# Editing a minibinder against filamentous hemagglutinin

The target was filamentous hemagglutinin, represented by this sequence: MPKIHVMSVIGSAVPAPLRADGLLACWYVVSDGVAVGGPFTSRAAAQLTASRETHRTAQHSTQH

The starting binder was: SLEDLSRSELFERIGRAAVRYAAGPEPDPEIEAALGELFDALGDKVSSDIQRGFNRKVAAIVKRYKGDPERAKRELEALVAEYKRKHA

Predicted structure:
């Protein structure tokens, strides 16, 4: 099963649109080193999406 | 550990790290990593709206006073005091 987690990104690695919107920090949902969600402007939003991705992946593995 | 820190302490630590970030070159991987851990811990203790607001205000001060750490420090201390009073 892929490992899904939330990764914070600060400063220089924050995408240009978000930096232009005045944000220092953003969050991504990462699956096996690949961003599958984001960028989010709060950790809670990323955590919610990561939870949905974990649930979706588990359902896919058990459903045909 | 960071998860044991109060909201007040997290606001304070982010403010101090942001002063250092404003004072130095960009990128600054060590300070960026420290800010990431602190914002993660803060995100577990405050609402998304509070975190987003603090994020924006810290970023604005860092951008406005880049290379002027004494002014950045004053503004970040004032911001931290505001957030401690309202949200801690």
């Amino acid at each position: 099963m892929p490992k899904i987690h939330v990764m914070s990104v600060i400063g220089s690695a924050v995408p240009a649109p978000l930096r232009a919107d005045g944000l220092l920090a953003c969050w991504y949902v990462v699956s096996d080193g690949v961003a599958v969600g984001g960028p989010f402007t709060s950790r809670a939003a990323a955590q919610l999406t990561a939870s949905r991705e974990t649930h979706r992946t588990a359902q896919h593995s058990t459903q045909h | 550990s960071l998860e044991d820190l109060s909201r007040s302490e997290l606001f304070e630590r982010i403010g101090r790290a942001a002063v250092r970030y404003a004072a130095g070159p960009e990128p600054d991987p060590e300070i960026e990593a420290a800010l990431g851990e602190l914002f993660d811990a803060l995100g577990d203790k405050v609402s998304s709206d509070i975190q987003r607001g603090f994020n924006r205000k810290v970023a604005a001060i860092v951008k406005r006073y880049k290379g002027d750490p004494e002014r950045a420090k004053r503004e970040l201390e004032a911001l931290v005091a505001e957030y401690k009073r309202k949200h801690a």

Every structure and every verdict on binding below came from computation, not measurement.

1. The starting design was the first template, the design that a variant was made from and compared with. It received Asp40Lys and Gly43Pro in helix 2 and Arg56Val in helix 3. The template had no reliable placement on the target, so the old contacts were unknown. Of the two designs, the variant was predicted to bind more weakly, and it was dropped. It could not be placed either. Proline often disrupts helices, but its effect could not be separated from the others.

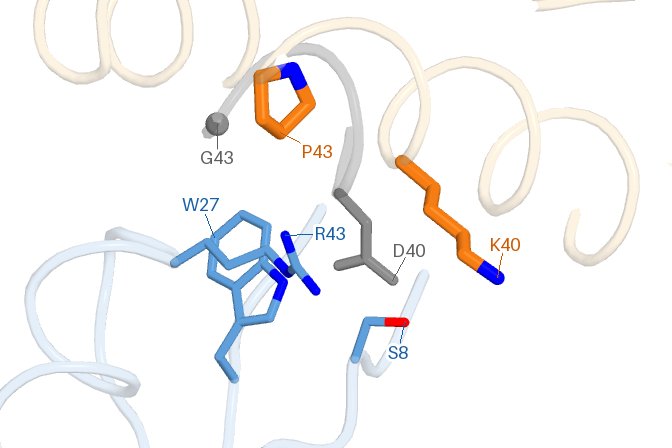
Binder edits Asp40Lys and Gly43Pro are shown with target Ser8, Trp27 and Arg43, with old side chains in gray, new ones in orange and target residues in blue. Here and below, any dashes link polar atoms that lie close in one sampled model; only those that persist from model to model count as bonds in the text.

2. The binder was altered by Arg56Tyr alone, replacing a helix 3 arginine with no known partners. Its predicted grip on the target loosened, and the template stayed. A flexible, charged side chain had become an aromatic one, but without a trustworthy complex there were no contacts to explain the loss.

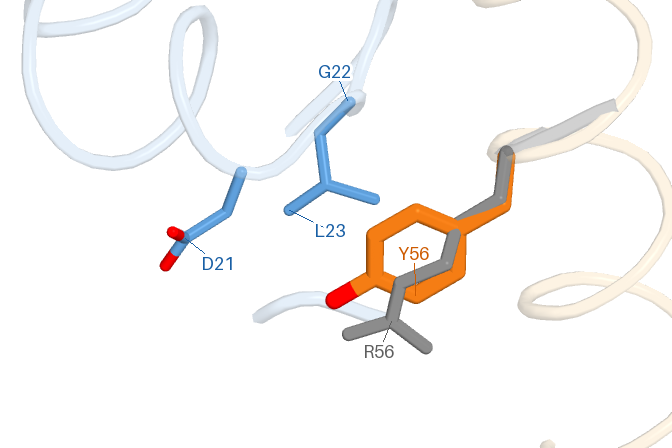
Binder edit Arg56Tyr is shown with target Asp21, Gly22 and Leu23.

3. Glu32Phe, Leu35Met and Asp40Glu changed three helix 2 residues whose contacts were likewise undefined. As for the outcome, the binder ended up with worse predicted binding, and none of the edits was kept. Its position remained uncertain, so the loss could not be traced to any one side chain.

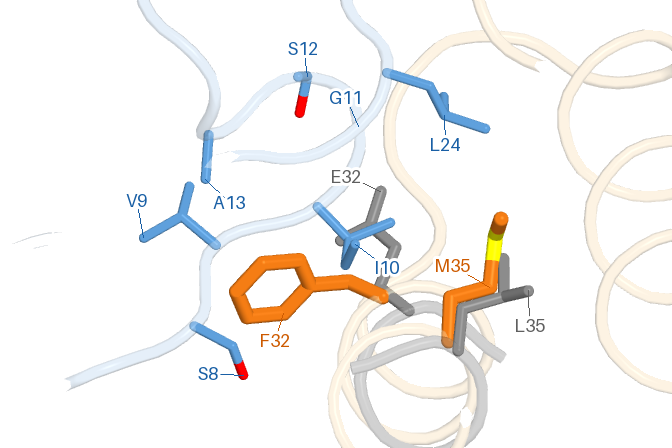
Binder edits Glu32Phe and Leu35Met are shown with target Ser8 through Ala13 and Leu24.

4. Glu26Val, in a binder loop, was paired with Ser48Arg in helix 3. Neither old residue had an established partner. Had these edits been adopted, the target would have been held more weakly, according to the prediction. The pair made the binder more positive, but no dependable binding arrangement emerged to show whether charge mattered.

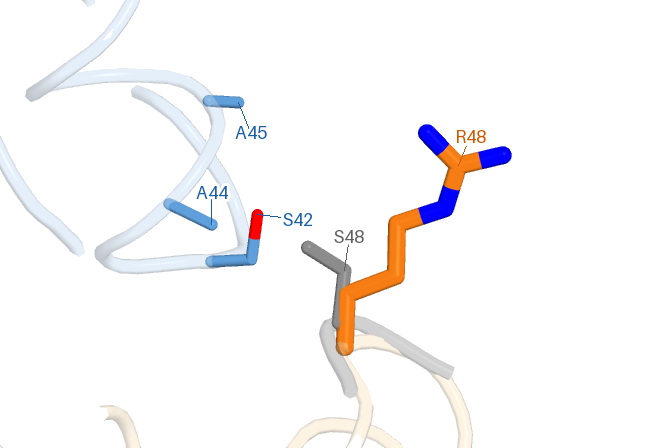
Binder edit Ser48Arg is shown with target Ser42, Ala44 and Ala45.

5. Asp44Glu lengthened an acidic helix 2 side chain whose contacts were unknown. Once edited, the binder was predicted to bind about as before, and the template was retained. The extra methylene group preserved the charge and left the placement unresolved.

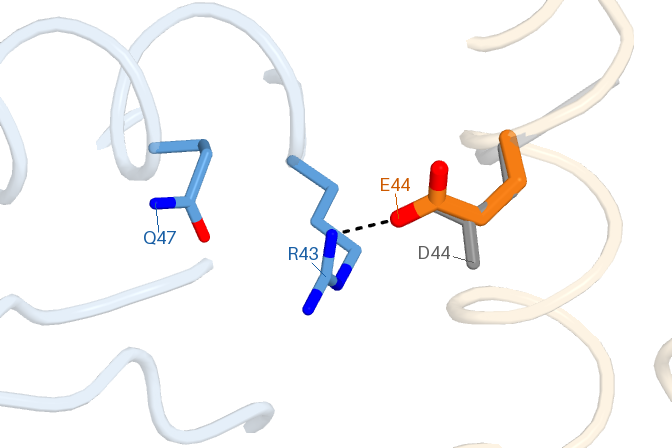
Binder edit Asp44Glu is shown with target Arg43 and Gln47.

6. Tyr21Asn replaced a helix 1 aromatic residue, with no assignable contacts, by a small amide. The variant behaved as a poorer binder in the prediction and was discarded. It also lacked a reliable placement, which left the cause open.

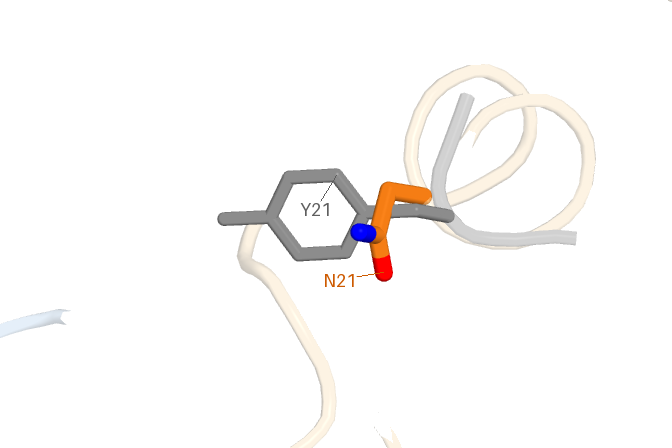
Binder edit Tyr21Asn is shown with the old binder laid onto the new pose and no target residue near enough to draw.

7. Glu26Thr in the loop and Ser48Asp in helix 3 changed two residues that still had no defined contacts. Against the template, this variant was predicted to bind far more tightly, and it became the new template. The binder now had a credible position, with its Asp48 resting against target Ser42 and hydrogen bonding to it. Binder Thr26 made no lasting contact. A short carboxylate is a good partner for a serine hydroxyl, so Asp48 plausibly helped anchor the binder, although neither edit was tested alone.

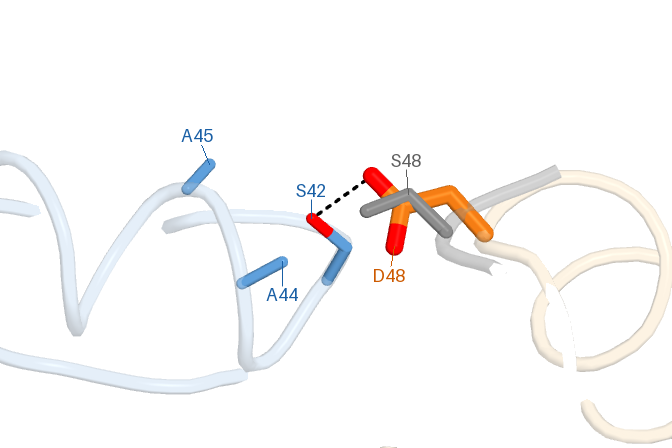
Binder edit Ser48Asp is shown with target Ser42, Ala44 and Ala45.

8. The binder was altered by Tyr21His in helix 1 and Asp40Gln in helix 2. Its Tyr21 had lain against target Leu24, while its Asp40 had hydrogen bonded to target Trp27 and packed against target Arg43 in a salt bridge. The predicted grip loosened greatly, and both edits were dropped. The binder no longer settled into a reliable position. Neutral glutamine could not keep the salt bridge, and histidine offered leucine a smaller, more polar ring, so either edit may have contributed.

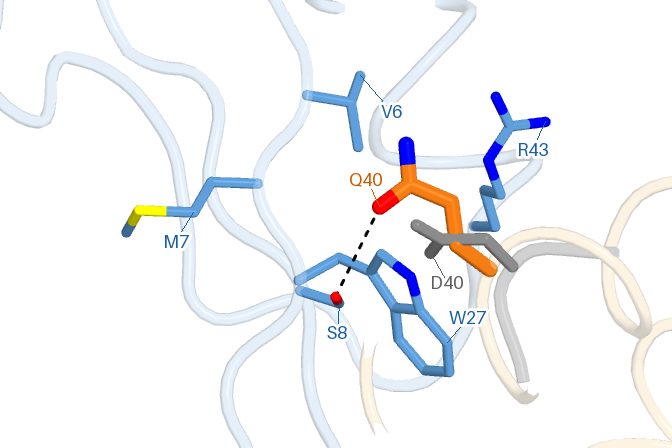
Binder edit Asp40Gln is shown with target Val6, Met7, Ser8, Trp27 and Arg43.

9. Phe11Met in helix 1 came with Arg52Ser and Asn55Met in helix 3. Binder Phe11 had no steady partner, and Arg52 had leaned on target Thr41. Binder Asn55 had touched target Leu23 and Ala25 and hydrogen bonded to the backbone of Leu24 and Ala25. The binder ended up with better predicted binding, and all three edits entered the template. In a shifted pose, its Met55 packed against target Ser8, Val9, Ile10, Ala25 and Trp27, while its Ser52 met Trp27 and hydrogen bonded to the backbone of target Arg43. Binder Met11 had no steady contact. Elsewhere, binder Glu32 left target Ile10 to touch Gly11 and hydrogen bond to Ser12, and binder Tyr21 and Phe39 lost target Leu24 and Ala25, respectively. Flexible, nonpolar methionine probably suited these largely hydrophobic strands, and the small serine may have made room, but the credit could not be divided.

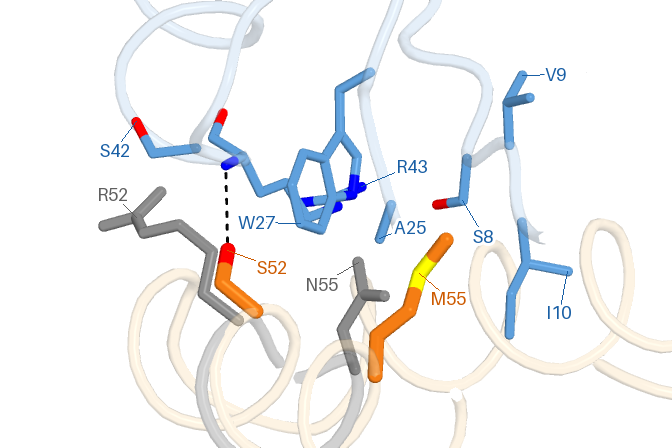
Binder edits Asn55Met and Arg52Ser are shown with target Ser8, Val9, Ile10, Ala25, Trp27, Ser42 and Arg43, with the old binder laid onto the new pose.

10. Arg56Tyr was made on the current template, where this helix 3 arginine hydrogen bonded to the backbone of target Thr41. With the edit in place, the target was predicted to be held more tightly, and the variant became the template. Tyr56 kept that bond, added one to the backbone of target Ala25, and packed against target Leu23, Ala25 and Trp27. Tyrosine likely helped by covering nonpolar surface while still offering a polar group. The same edit had lowered predicted binding in variant 2, which suggested that its value depended on the pose established by the intervening edits.

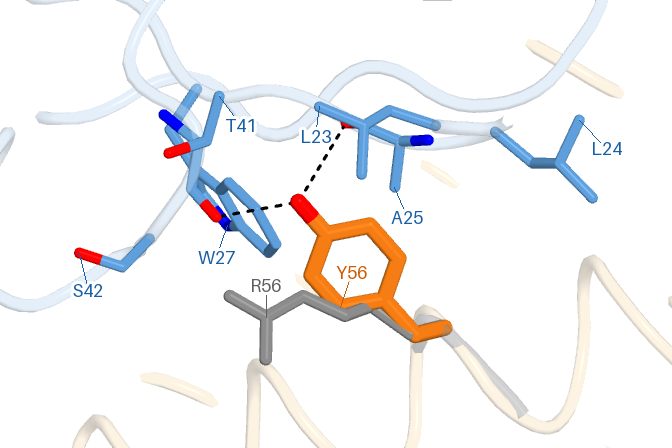
Binder edit Arg56Tyr is shown with target Leu23, Leu24, Ala25, Trp27, Thr41 and Ser42.

11. Lys63Val replaced a helix 3 lysine that rested on target Leu24. Once edited, the binder was expected to bind much as before, so the template stayed. Val63 also touched Leu24, and binder Asp44 gained a salt bridge with target Arg43. The leucine apparently accepted either valine or the hydrocarbon stem of lysine.

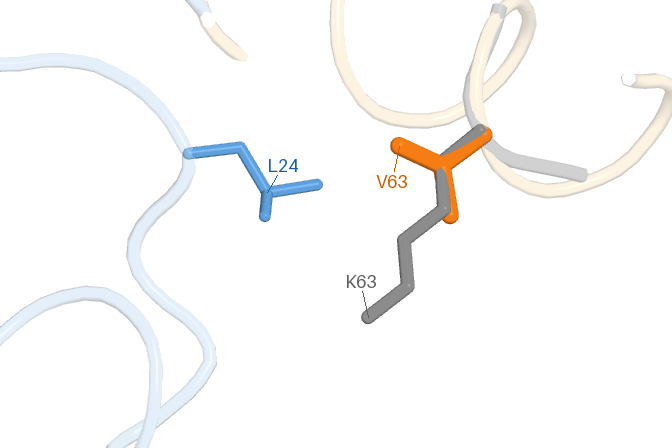
Binder edit Lys63Val is shown with target Leu24.

12. Asp44Phe put an aromatic ring in helix 2, where aspartate had only grazed target Arg43. The variant behaved as a far weaker binder in the prediction and was discarded. It could no longer be placed reliably. The faint original contact did not explain so large a loss, though the ring may have crowded the interface, or the lost charge may have been attracting the arginine from a distance.

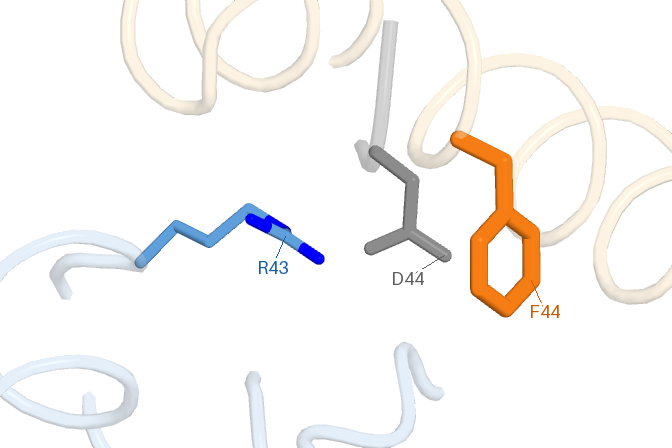
Binder edit Asp44Phe is shown with target Arg43.

13. Asp48Asn neutralized a helix 3 residue that now packed against target Arg43 and Ala44 and formed a salt bridge with the arginine. Variant and template were predicted to bind about equally, and Asp48 stayed. Asn48 kept the packing and hydrogen bonded to Arg43 instead. In this template, a short polar side chain seemed sufficient even without a charge.

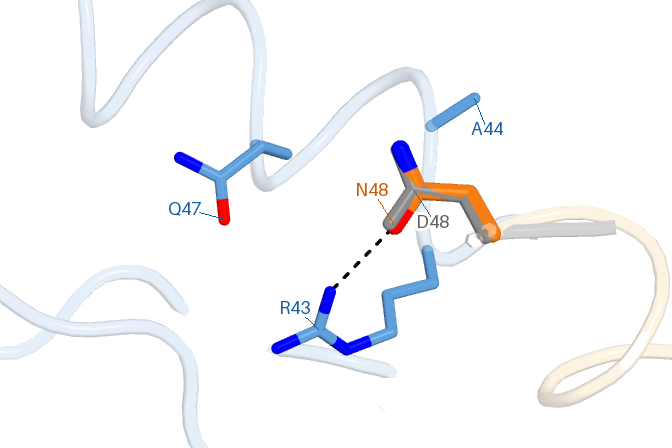
Binder edit Asp48Asn is shown with target Arg43, Ala44 and Gln47.

14. The binder was altered by Gly43Glu in helix 2 and Tyr56Phe and Lys63Ile in helix 3. The backbone of its Gly43 had hydrogen bonded to target Arg43, and its Lys63 had touched target Leu24. Its Tyr56 had covered target Leu23, Ala25 and Trp27 and bonded to the backbone of Ala25 and Thr41. The predicted grip loosened sharply, and the template stayed. No dependable complex remained. Glutamate may have been too large for the glycine's place, and phenylalanine lacked tyrosine's hydrogen bonding hydroxyl. Isoleucine seemed a less likely cause, since valine had been tolerated there, but no edit was isolated.

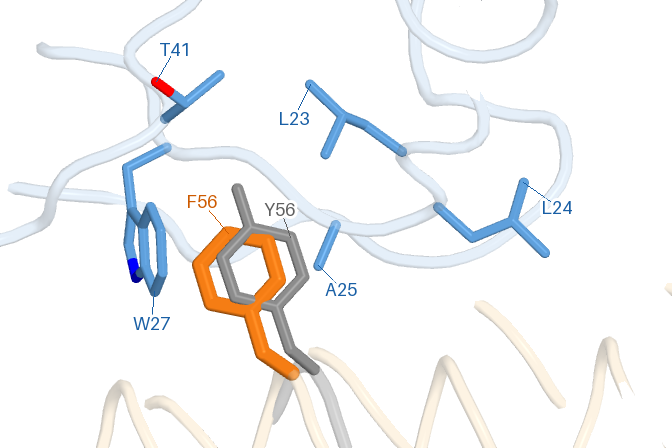
Binder edit Tyr56Phe is shown with target Leu23, Leu24, Ala25, Trp27 and Thr41.

15. Arg16Glu in helix 1 accompanied Asp44Glu in helix 2. Binder Arg16 had no lasting contact, and Asp44 only brushed target Arg43. As for this pair, the binder ended up with about the same predicted binding, and neither edit was kept. Binder Glu44 formed a salt bridge with the arginine, while Glu16 found no steady partner. Salt bridges often yield little because both charges must shed water, which may have applied here.

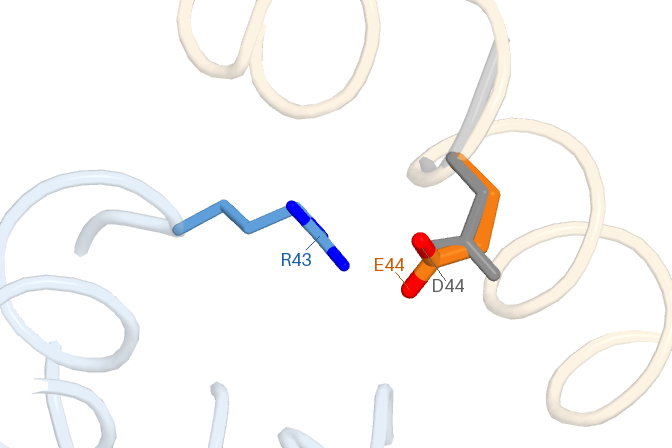
Binder edit Asp44Glu is shown with target Arg43.

16. Ser8Glu and Glu12Asp changed two binder residues in helix 1, neither in regular contact with the target. Had they been adopted, the target would have been held about equally tightly, by the prediction. Neither new residue engaged it, although binder Asp48 picked up a contact with target Gln47. Both positions probably lay too far from the interface to matter much.

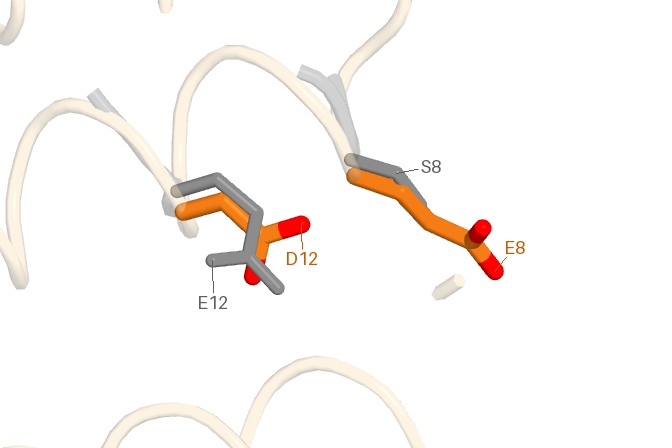
Binder edits Ser8Glu and Glu12Asp are shown with no target residue near enough to draw.

17. Asp44Glu was then made alone, at the helix 2 aspartate that lightly touched target Arg43. Once edited, the binder was predicted to bind about as before, and the template was unchanged. Glu44 again formed the salt bridge. This made it unlikely that Arg16Glu had concealed a benefit in variant 15.

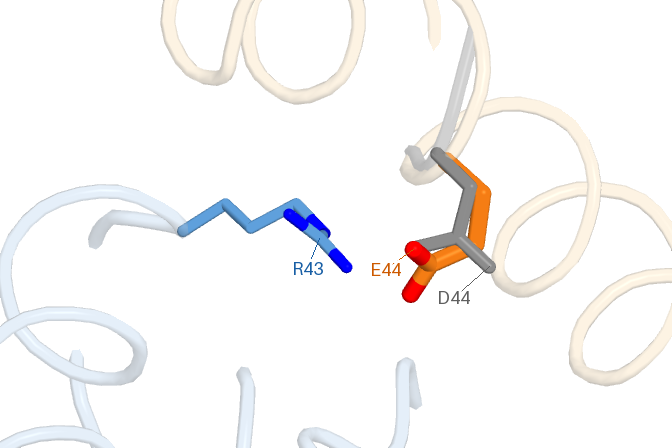
Binder edit Asp44Glu is shown beside target Arg43.

18. Pro27Tyr replaced a binder loop proline that just reached target Ser12. In the prediction, the variant behaved as a binder roughly equivalent to the template, and it was not carried forward. Tyr27 made the same glancing contact, so its larger ring apparently found little to pack against.

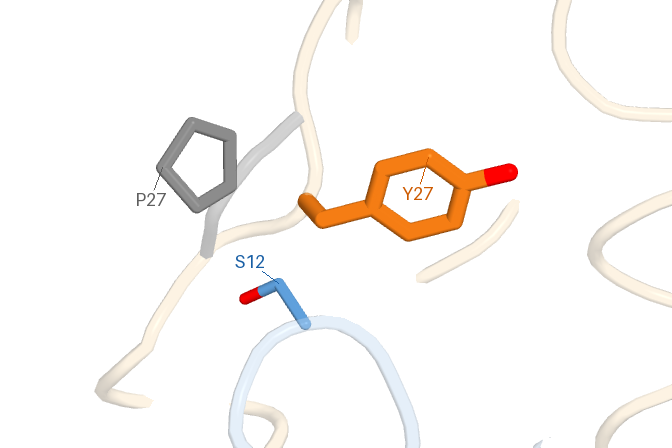
Binder edit Pro27Tyr is shown with target Ser12.

The best design was variant 10, which carried Phe11Met, Glu26Thr, Ser48Asp, Arg52Ser, Asn55Met and Arg56Tyr. It had a confidently modelled interface and was predicted to bind far better than the start.

Its sequence was: SLEDLSRSELMERIGRAAVRYAAGPTPDPEIEAALGELFDALGDKVSDDIQSGFMYKVAAIVKRYKGDPERAKRELEALVAEYKRKHA

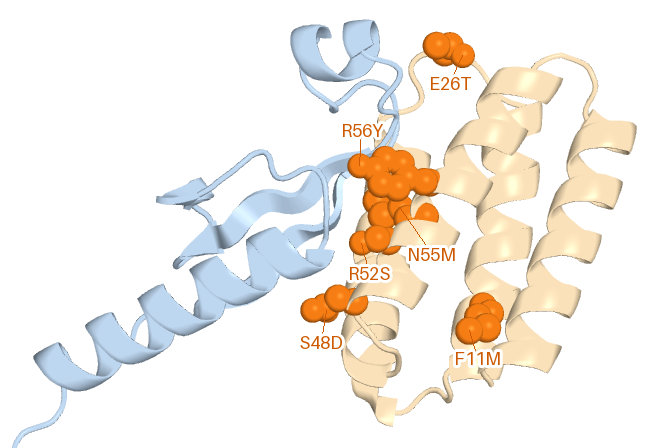
The whole final complex is shown with the target in pale blue, the binder in pale orange and the side chains that differ from the start as orange spheres.

The predictions favored a binder whose helix 3 covered the target's hydrophobic surface around Ile10, Leu23, Leu24, Ala25 and Trp27. The preferred combination was a flexible nonpolar methionine at binder position 55, a small polar serine at 52 and, once that pose was established, a tyrosine at 56 that both packed and bonded to the target backbone. Only the tyrosine's benefit was shown by a single edit. Binder Ala59 extended the packing over target Ile10 and Leu24, and either lysine or valine served at position 63.

Around this patch, the favored design used polar groups. Target Arg43 was met by the backbone of binder Gly43 and by a short side chain at 48, where aspartate and asparagine did about equally well. Binder Gln51 hydrogen bonded to target Ser8 and Trp27. From helix 2, Asp40 bonded to target Ser8, Glu32 bonded to target Ser12, and Leu35 lay against target Ile10, although none of these four binder residues was tested alone.

The predictions argued against a bulky aromatic residue at binder position 44, where either acid was acceptable. Less certainly, because the edits came in groups, they argued against replacing binder Asp40 or Gly43 or removing the hydroxyl of Tyr56. Edits at binder positions 8, 12, 16 and 27 brought no predicted gain, and neither did an additional salt bridge to target Arg43.